Mutating a helical minibinder against a DUF7344 protein

The target was a DUF7344 domain-containing protein from Haloarculaceae.

Target sequence: MTGQETRTQPSLDAALTALADRKRRRVLVSLFGSGPESPSPPLHLHELHRVETEPQSFEIDMCHVHLPKLADEGYIQWDRDTGEIARGPRFDELRPLLDCLVENADELSGDVF

Starting binder: NSKKKKLKKLKKKLEELLDLFDKRFKQGLERFRAKLKKIEEKGGELSEEQIVRYFKQFLKNFGIMFKAMQKQLREEAEEEAEELN

Predicted structure:
Amino acid sequence: MTGQETRTQPSLDAALTALADRKRRRVLVSLFGSGPESPSPPLHLHELHRVETEPQSFEIDMCHVHLPKLADEGYIQWDRDTGEIARGPRFDELRPLLDCLVENADELSGDVF
Amino acid sequence: NSKKKKLKKLKKKLEELLDLFDKRFKQGLERFRAKLKKIEEKGGELSEEQIVRYFKQFLKNFGIMFKAMQKQLREEAEEEAEELN
Repeated sequence: MTGQETRTQPSLDAALTALADRKRRRVLVSLFGSGPESPSPPLHLHELHRVETEPQSFEIDMCHVHLPKLADEGYIQWDRDTGEIARGPRFDELRPLLDCLVENADELSGDVF
Repeated sequence: NSKKKKLKKLKKKLEELLDLFDKRFKQGLERFRAKLKKIEEKGGELSEEQIVRYFKQFLKNFGIMFKAMQKQLREEAEEEAEELN
């Protein structure tokens, strides 16, 4: 049995679950970036909270819920000691959906995204 | 001072819009996933290309709705700013 025979199976479910939360989308879109697979500096949590009105609550949710969830699925690598966030081994599974999100940024992102 | 109160009201309205966007987007993804499952259950196989096409349609429709909501909030904020002046 191969995962290809079950394309709408757990991998798609995991991908859509990952995209179902604003905080997780911001992490994934930030890691996706706009360039090709060029090396980029690691993402740090403080880079994401510039639009948050409650930064302490944001960081608690990220550290206890969202980053562990993304890391457990393999979408990111998160180093708790350094605070660095990077693309994980399964990040490429999200690229087709993330590409769609970025291509439709004018429709979705506005000032509130 | 009244400028601080006005800014605080605008930030609160933006937070409400972000929360509504996120709730509606999550609900939309759940319906999207359910739609794909129904197609698969009826004997259809979904390629990655078809999934991406359906996802683009979902995003386009959602974006139209969200832009309307975003415009309405902007107009309400501008009306409140004029009333405070």

All structures and outcomes here were computed, with each verdict resting on a predicted interface rather than an experiment.

1. The first variant was E15F/K37H/I51L/L59I. On binder helix 1, Glu15 hydrogen-bonded to target Thr53 and Lys37 had no stable partner; on helix 2, Ile51 met target Leu12, and Leu59 met target Cys100, Leu101 and Leu108. Predicted affinity decreased, so the starting design remained the running best. Phe15 could not supply the hydrogen bond, and Ile59 traded target Cys100 for Asn104. Either change may have worsened the fit.

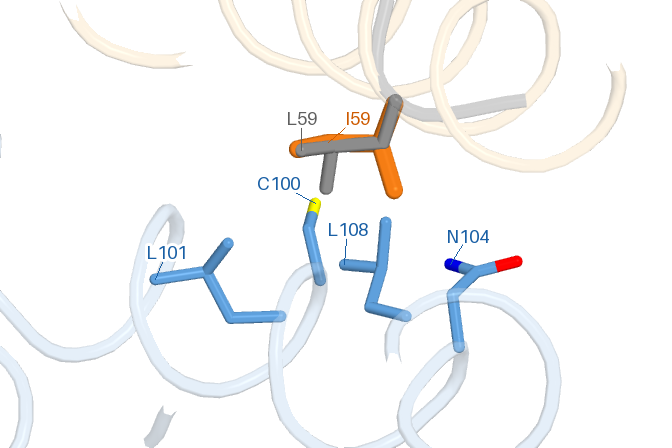
L59I beside target Cys100, Leu101, Asn104 and Leu108, with the old side chain gray, the new one orange and target residues blue. These views use one predicted model apiece and draw its polar contacts as dashes; the text counts only contacts that most of the models share.

2. Next came L14R/E15I/K37R/F66D. Binder Leu14 and Lys37 lacked lasting contacts, Glu15 bonded to target Thr53, and Phe66 rested on target Leu108 and Val112. The calculation favored this variant, which became the running best. Arg37 formed a salt bridge with target Asp13, and Asp66 hydrogen-bonded to target Ser109, while Arg14 and Ile15 made little or no contact. The new polar pairs plausibly outweighed the lost contacts, though neither was tested alone.

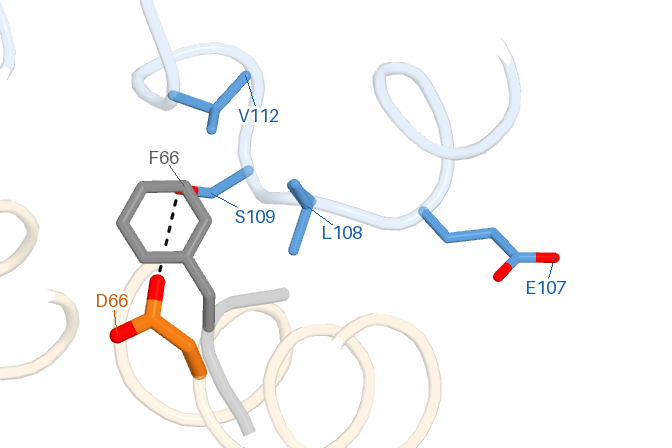
F66D with target Glu107, Leu108, Ser109 and Val112.

3. F21W/D22N/K56A/K60H altered both helices. Binder Phe21 lay against target Asp111 and Val112, and Asp22 paired with target Arg25 but sat near the like charge of target Asp21. Lys56 bridged to target Glu103, and Lys60 grazed target Glu107. Predicted affinity was essentially unchanged, and the running best stayed. Trp21 kept target Val112, while Asn22 and His60 hydrogen-bonded to target Arg25 and Glu107, respectively, perhaps offsetting the lost salt bridges.

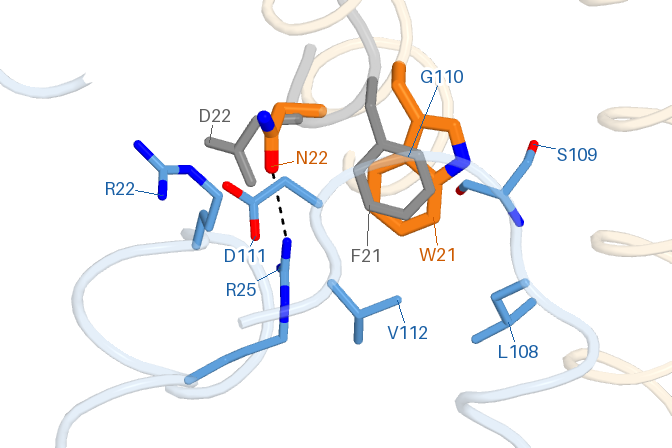
F21W/D22N near target Arg22, Arg25 and the stretch from Leu108 to Val112.

4. In F21Y/F25Y/R37K/L59S, the replaced binder residues were Phe21 and Phe25, both touching target Val112, Arg37, paired with target Asp13, and Leu59, against target Cys100, Leu101 and Asn104. This was a poorer predicted binder and was discarded. The pose shifted, both tyrosines left target Val112, and Lys37 made no salt bridge. New hydrogen bonds from Tyr25 and Ser59 apparently could not compensate.

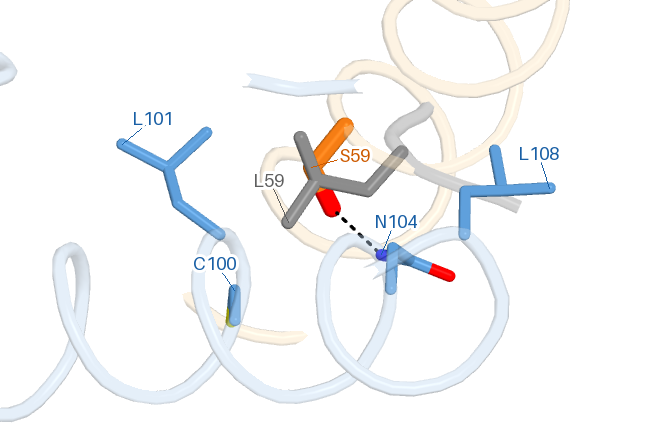
L59S among target Cys100, Leu101, Asn104 and Leu108.

5. R33M/L59Y/K60Y/G63D replaced binder Arg33, which bridged to target Asp13, Leu59, which met target Cys100 and Leu101, and Lys60 and Gly63, both skimming target Glu107. The variant was strongly disfavored by the calculation. No reliable complex emerged. Tyrosine may have been too bulky at 59, and Asp63 would have brought negative charge toward target Glu107.

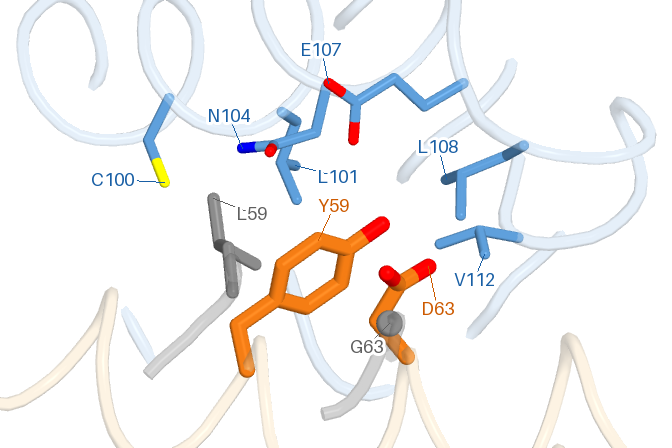
L59Y/G63D with target Cys100, Leu101, Asn104, Glu107, Leu108 and Val112.

6. Before L17M/R33T/E45Q/I51L, binder Leu17 had no partner, Arg33 contacted target Asp13 and Leu16, loop residue Glu45 brushed target Glu5, and Ile51 met target Leu12. The calculation showed no real preference, leaving the running best in place. Thr33 kept both neighbors without the salt bridge, Gln45 reached target Arg7, and Leu51 added target Leu97. The charge at 33 therefore seemed dispensable in this combination.

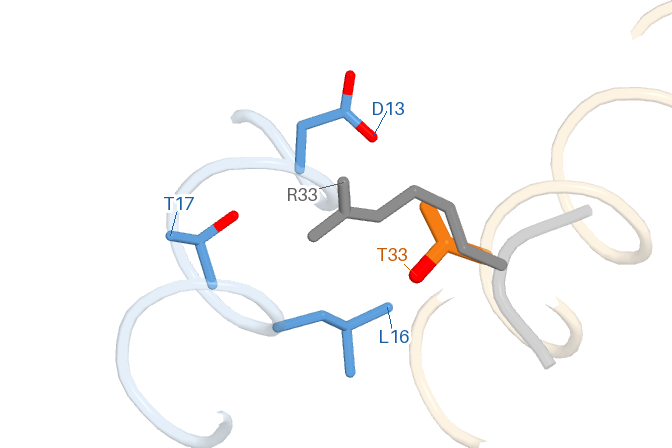
R33T facing target Asp13, Leu16 and Thr17.

7. The next variant carried D19W/K26L/I64P/K67D. Binder Asp19 and Lys26 lightly touched target Arg22 and Ala20, respectively, and Ile64 had no partner. Lys67 lay along target Glu107 and bonded to the backbone of target Asp106. Predicted affinity fell sharply. Trp19 and Asp67 held no contacts. The acidic target segment probably repelled aspartate, and Pro64, lacking a backbone NH, may have distorted helix 2.

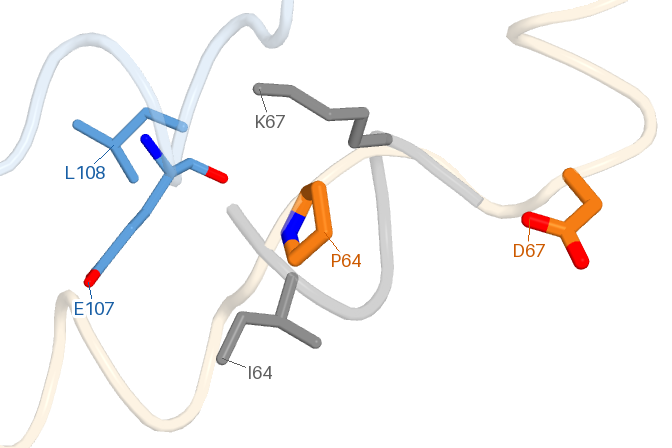
K67D/I64P near target Glu107 and Leu108, with the old binder laid onto the new pose.

8. F32K/R37Q/E40I/E48N changed binder Phe32, which covered target Leu16, Arg37, which paired with target Asp13, Glu40, which bonded to target Gln9, and Glu48, which grazed target Pro96. These mutations were predicted to destabilize the complex greatly. Lys32 and Gln37 disengaged, and Ile40 and Asn48 made only glancing contacts. Losing hydrophobic cover together with the polar pairs was the likely cost.

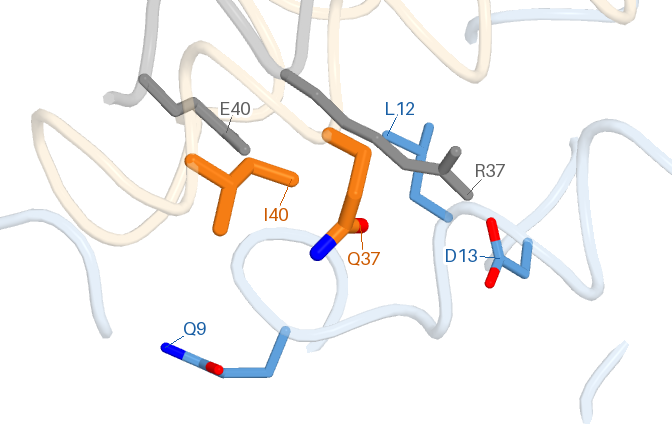
E40I/R37Q opposite target Gln9, Leu12 and Asp13.

9. L18N/F25E/R33L/E45H acted mostly on helix 1. Binder Leu18 contacted target Arg22, Glu52 and Asp111, Phe25 lay on target Arg25 and Val112, Arg33 bridged to target Asp13, and Glu45 was peripheral. The result was a far poorer predicted binder, without a dependable pose. Polar side chains at 18 and 25 may have stripped away needed nonpolar surface, even with an arginine nearby for Glu25.

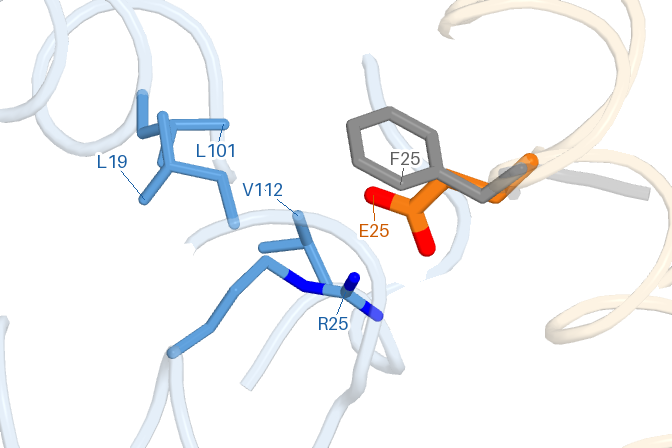
F25E laid onto the earlier design's pose, with target Leu19, Arg25, Leu101 and Val112.

10. F21M/L29G/E48D/D66E followed. Binder Phe21 met target Asp111 and Val112, Leu29 covered target Leu19 and Ala20, Glu48 skimmed target Pro96, and Asp66 bonded to target Ser109. The set was expected to reduce affinity substantially. Glu66 still bonded to target Ser109, but Met21 disengaged, Gly29 only brushed target Leu16, and binder Arg37 lost its salt bridge. Glycine probably left a gap and loosened the helix, and new salt bridges elsewhere did not make up the loss.

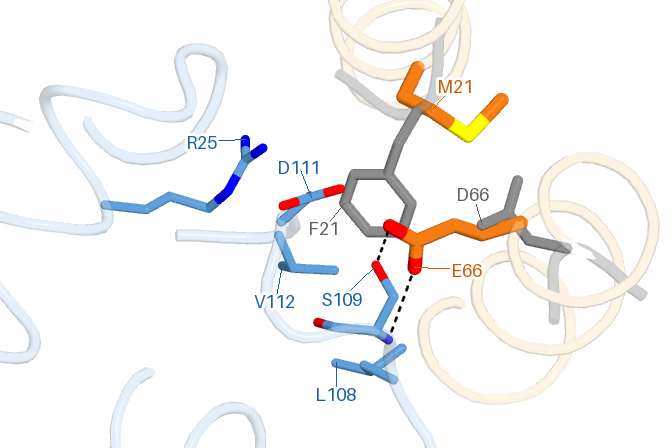
D66E/F21M with target Arg25, Leu108, Ser109, Asp111 and Val112.

11. With F21L/K26G/E40K/F55R, the positions changed were binder Phe21, on target Asp111 and Val112, Lys26, near target Ala20, Glu40, bonded to target Gln9, and Phe55, against target Leu97, Cys100 and Leu101. The calculation heavily disfavored the variant and could not place it with confidence. Arg55 was a likely contributor, since that nonpolar patch offered its charge no partner.

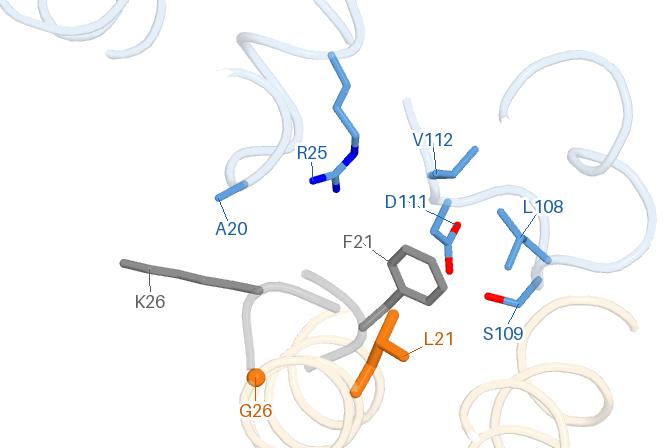
F21L/K26G laid onto the earlier design's pose, near target Ala20, Arg25, Asp111 and Val112.

12. L29K/R33L/I51N/D66L swapped polar and nonpolar character at each site. Binder Leu29 had covered target Leu19 and Ala20, and Ile51 target Leu12, while Arg33 and Asp66 bonded to target Asp13 and Ser109, respectively. Predicted affinity dropped steeply, and the binding mode became uncertain. Lys29 and Asn51 would have faced hydrophobic surface, where shedding their water was presumably costly.

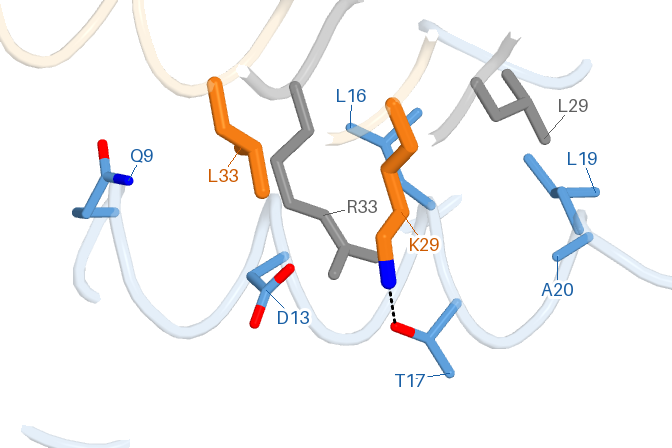
R33L/L29K with target Asp13, Leu16, Thr17, Leu19 and Ala20.

13. In D19W/F25Y/E48I/F55V, binder Asp19 and Glu48 had been marginal contacts, whereas Phe25 met target Arg25 and Val112, and Phe55 spanned target Leu97, Cys100 and Leu101. The complex was predicted to be much less stable. No trustworthy pose was found. Valine may have been too short for the patch under Phe55, although D19W and F25Y had also appeared in disfavored variants.

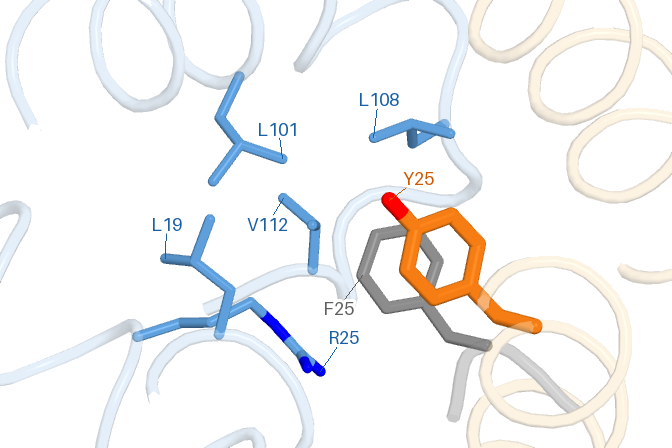
F25Y laid onto the earlier design's pose, with target Leu19, Arg25, Leu101, Leu108 and Val112.

14. D19E/K26Q/I51L/K67Y replaced the lightly engaged binder Asp19 and Lys26, along with Ile51, on target Leu12, and Lys67, at target Asp106 and Glu107. It was expected to reduce affinity and was set aside. Gln26 settled against target Ala20 and Leu51 kept target Leu12, but Tyr67 found no partner, and binder Asp66 lost its bond to target Ser109. A looser hold on this end of the target seemed the likeliest cause.

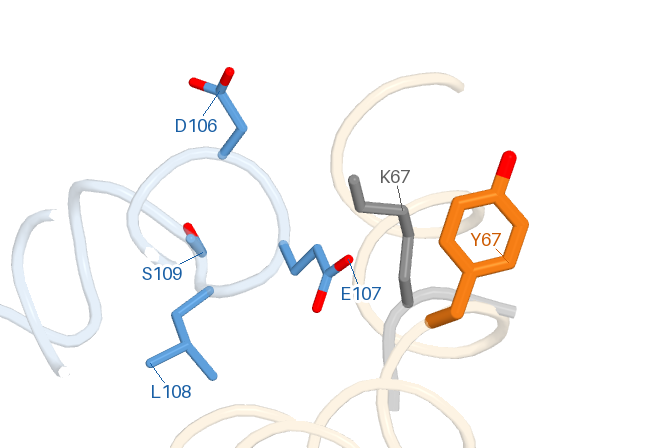
K67Y beside target Asp106, Glu107, Leu108 and Ser109.

15. R14E/F55M/K60P/Q70A changed binder Arg14, which had no regular partner, Phe55, on target Leu97, Cys100 and Leu101, and Lys60 and Gln70, which skimmed target Glu107 and Ser109, respectively. Predicted affinity decreased markedly. Met55 retained the ring's neighbors, and Glu14 bridged to target Arg50 but approached target Asp111. Pro60 may have disturbed helix 2, since binder Leu59 lost target Leu101 and binder Asp66 lost its hydrogen bond.

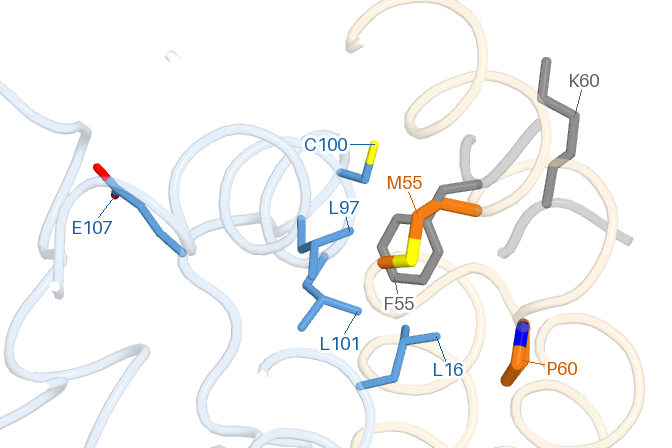
F55M/K60P with target Leu16, Leu97, Cys100, Leu101 and Glu107.

16. K26L/E40Y/E45L/F55I removed the faint contacts of binder Lys26 and Glu45, the bond from Glu40 to target Gln9, and the Phe55 ring from target Leu97, Cys100 and Leu101. This too was a much poorer predicted binder, with no well-defined placement. Isoleucine kept position 55 hydrophobic, so shape may have mattered there, though the accompanying mutations could equally have been responsible.

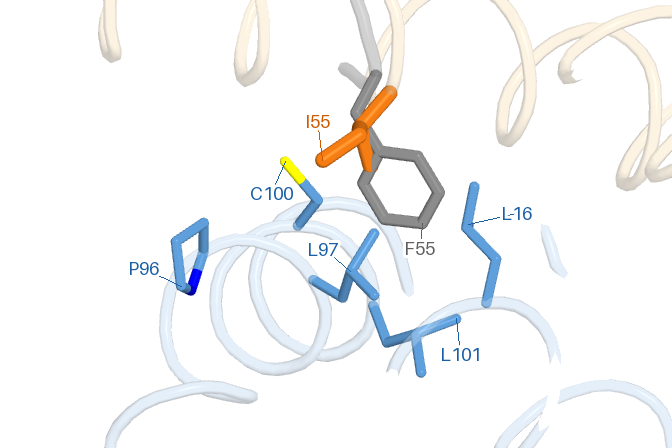
F55I facing target Leu16, Pro96, Leu97, Cys100 and Leu101.

17. Before F32L/L36E/E48R/K67R, binder Phe32 lay on target Leu16, Leu36 grazed target Leu12, Glu48 grazed target Pro96, and Lys67 engaged target Asp106 and Glu107. The mutations were predicted to destabilize the complex severely. Leu32 lost its contact, Glu36 met target Gln9, Arg67 only brushed target Glu107, and binder Arg37 lost its salt bridge. Even conservative replacements at 32 and 67 apparently failed to reproduce the original fit.

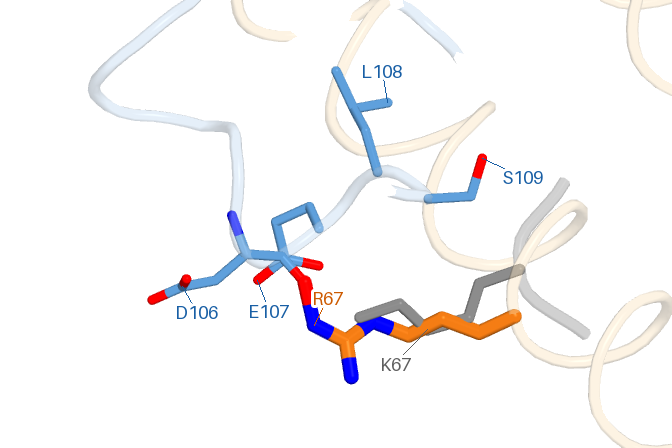
K67R next to target Asp106, Glu107, Leu108 and Ser109.

18. D22N/E45P/K56A/A77M revisited binder Asp22, which paired with target Arg25 while close to target Asp21, and Lys56, which bridged to target Glu103. Glu45 brushed target Glu5, and Ala77 had no partner. This combination was expected to enhance affinity and became the running best. Asn22 hydrogen-bonded to target Asp21, Arg25 and the Arg22 backbone, plausibly turning a repulsion into an attraction. Ala56 made only light contacts, and Pro45 and Met77 none. Because D22N/K56A also appeared in the neutral variant 3, the accompanying mutations probably mattered, in ways the contacts did not clearly explain.

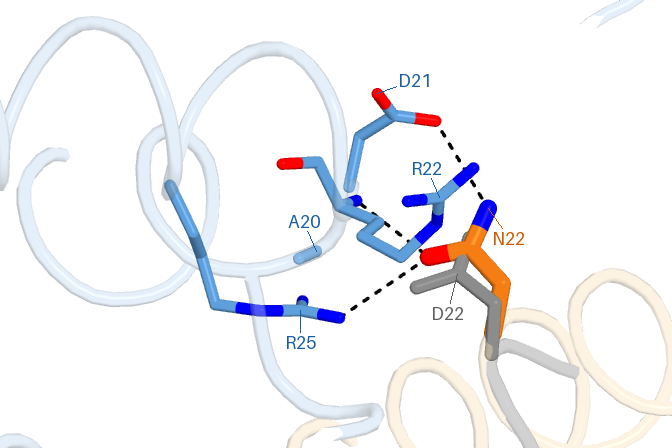
D22N among target Ala20, Asp21, Arg22 and Arg25.

The best design overall was variant 18, a better predicted binder than the start, with a confidently modelled interface. It carried L14R/E15I/D22N/K37R/E45P/K56A/F66D/A77M.

Final binder: NSKKKKLKKLKKKRIELLDLFNKRFKQGLERFRAKLRKIEEKGGPLSEEQIVRYFAQFLKNFGIMDKAMQKQLREEMEEEAEELN

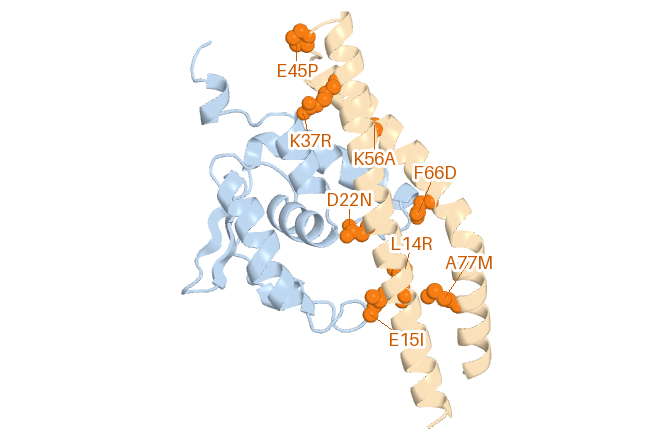
The final complex, with the target pale blue, the binder pale orange and side chains that differ from the start as orange spheres.

Since mutations always came in groups, the preferences at single positions were inferences. The predictions favored a continuous hydrophobic face across both binder helices. On helix 1, this meant Leu18 against target Arg22 and Asp111, a large aromatic at 21 against target Val112, Phe25 on target Arg25, Leu29 on target Leu19 and Ala20, and Phe32 on target Leu16. On helix 2, it meant isoleucine or possibly leucine at 51 against target Leu12, with Phe55 and Leu59 over the patch around target Cys100 and Leu101.

Around that face, the predictions favored matched polar groups: binder Arg37 for target Asp13, neutral Asn22 between target Asp21 and Arg25, and Lys67 near target Glu107. The salt bridges from binder positions 33 and 56 appeared expendable. The case for Asp66 was less secure, since it ended up near the like charge of target Asp111. The calculation disfavored variants that shrank the hydrophobic anchors or made them polar, put proline inside helix 2, or placed aspartate at binder position 63 or 67, facing the acidic segment around target Glu107.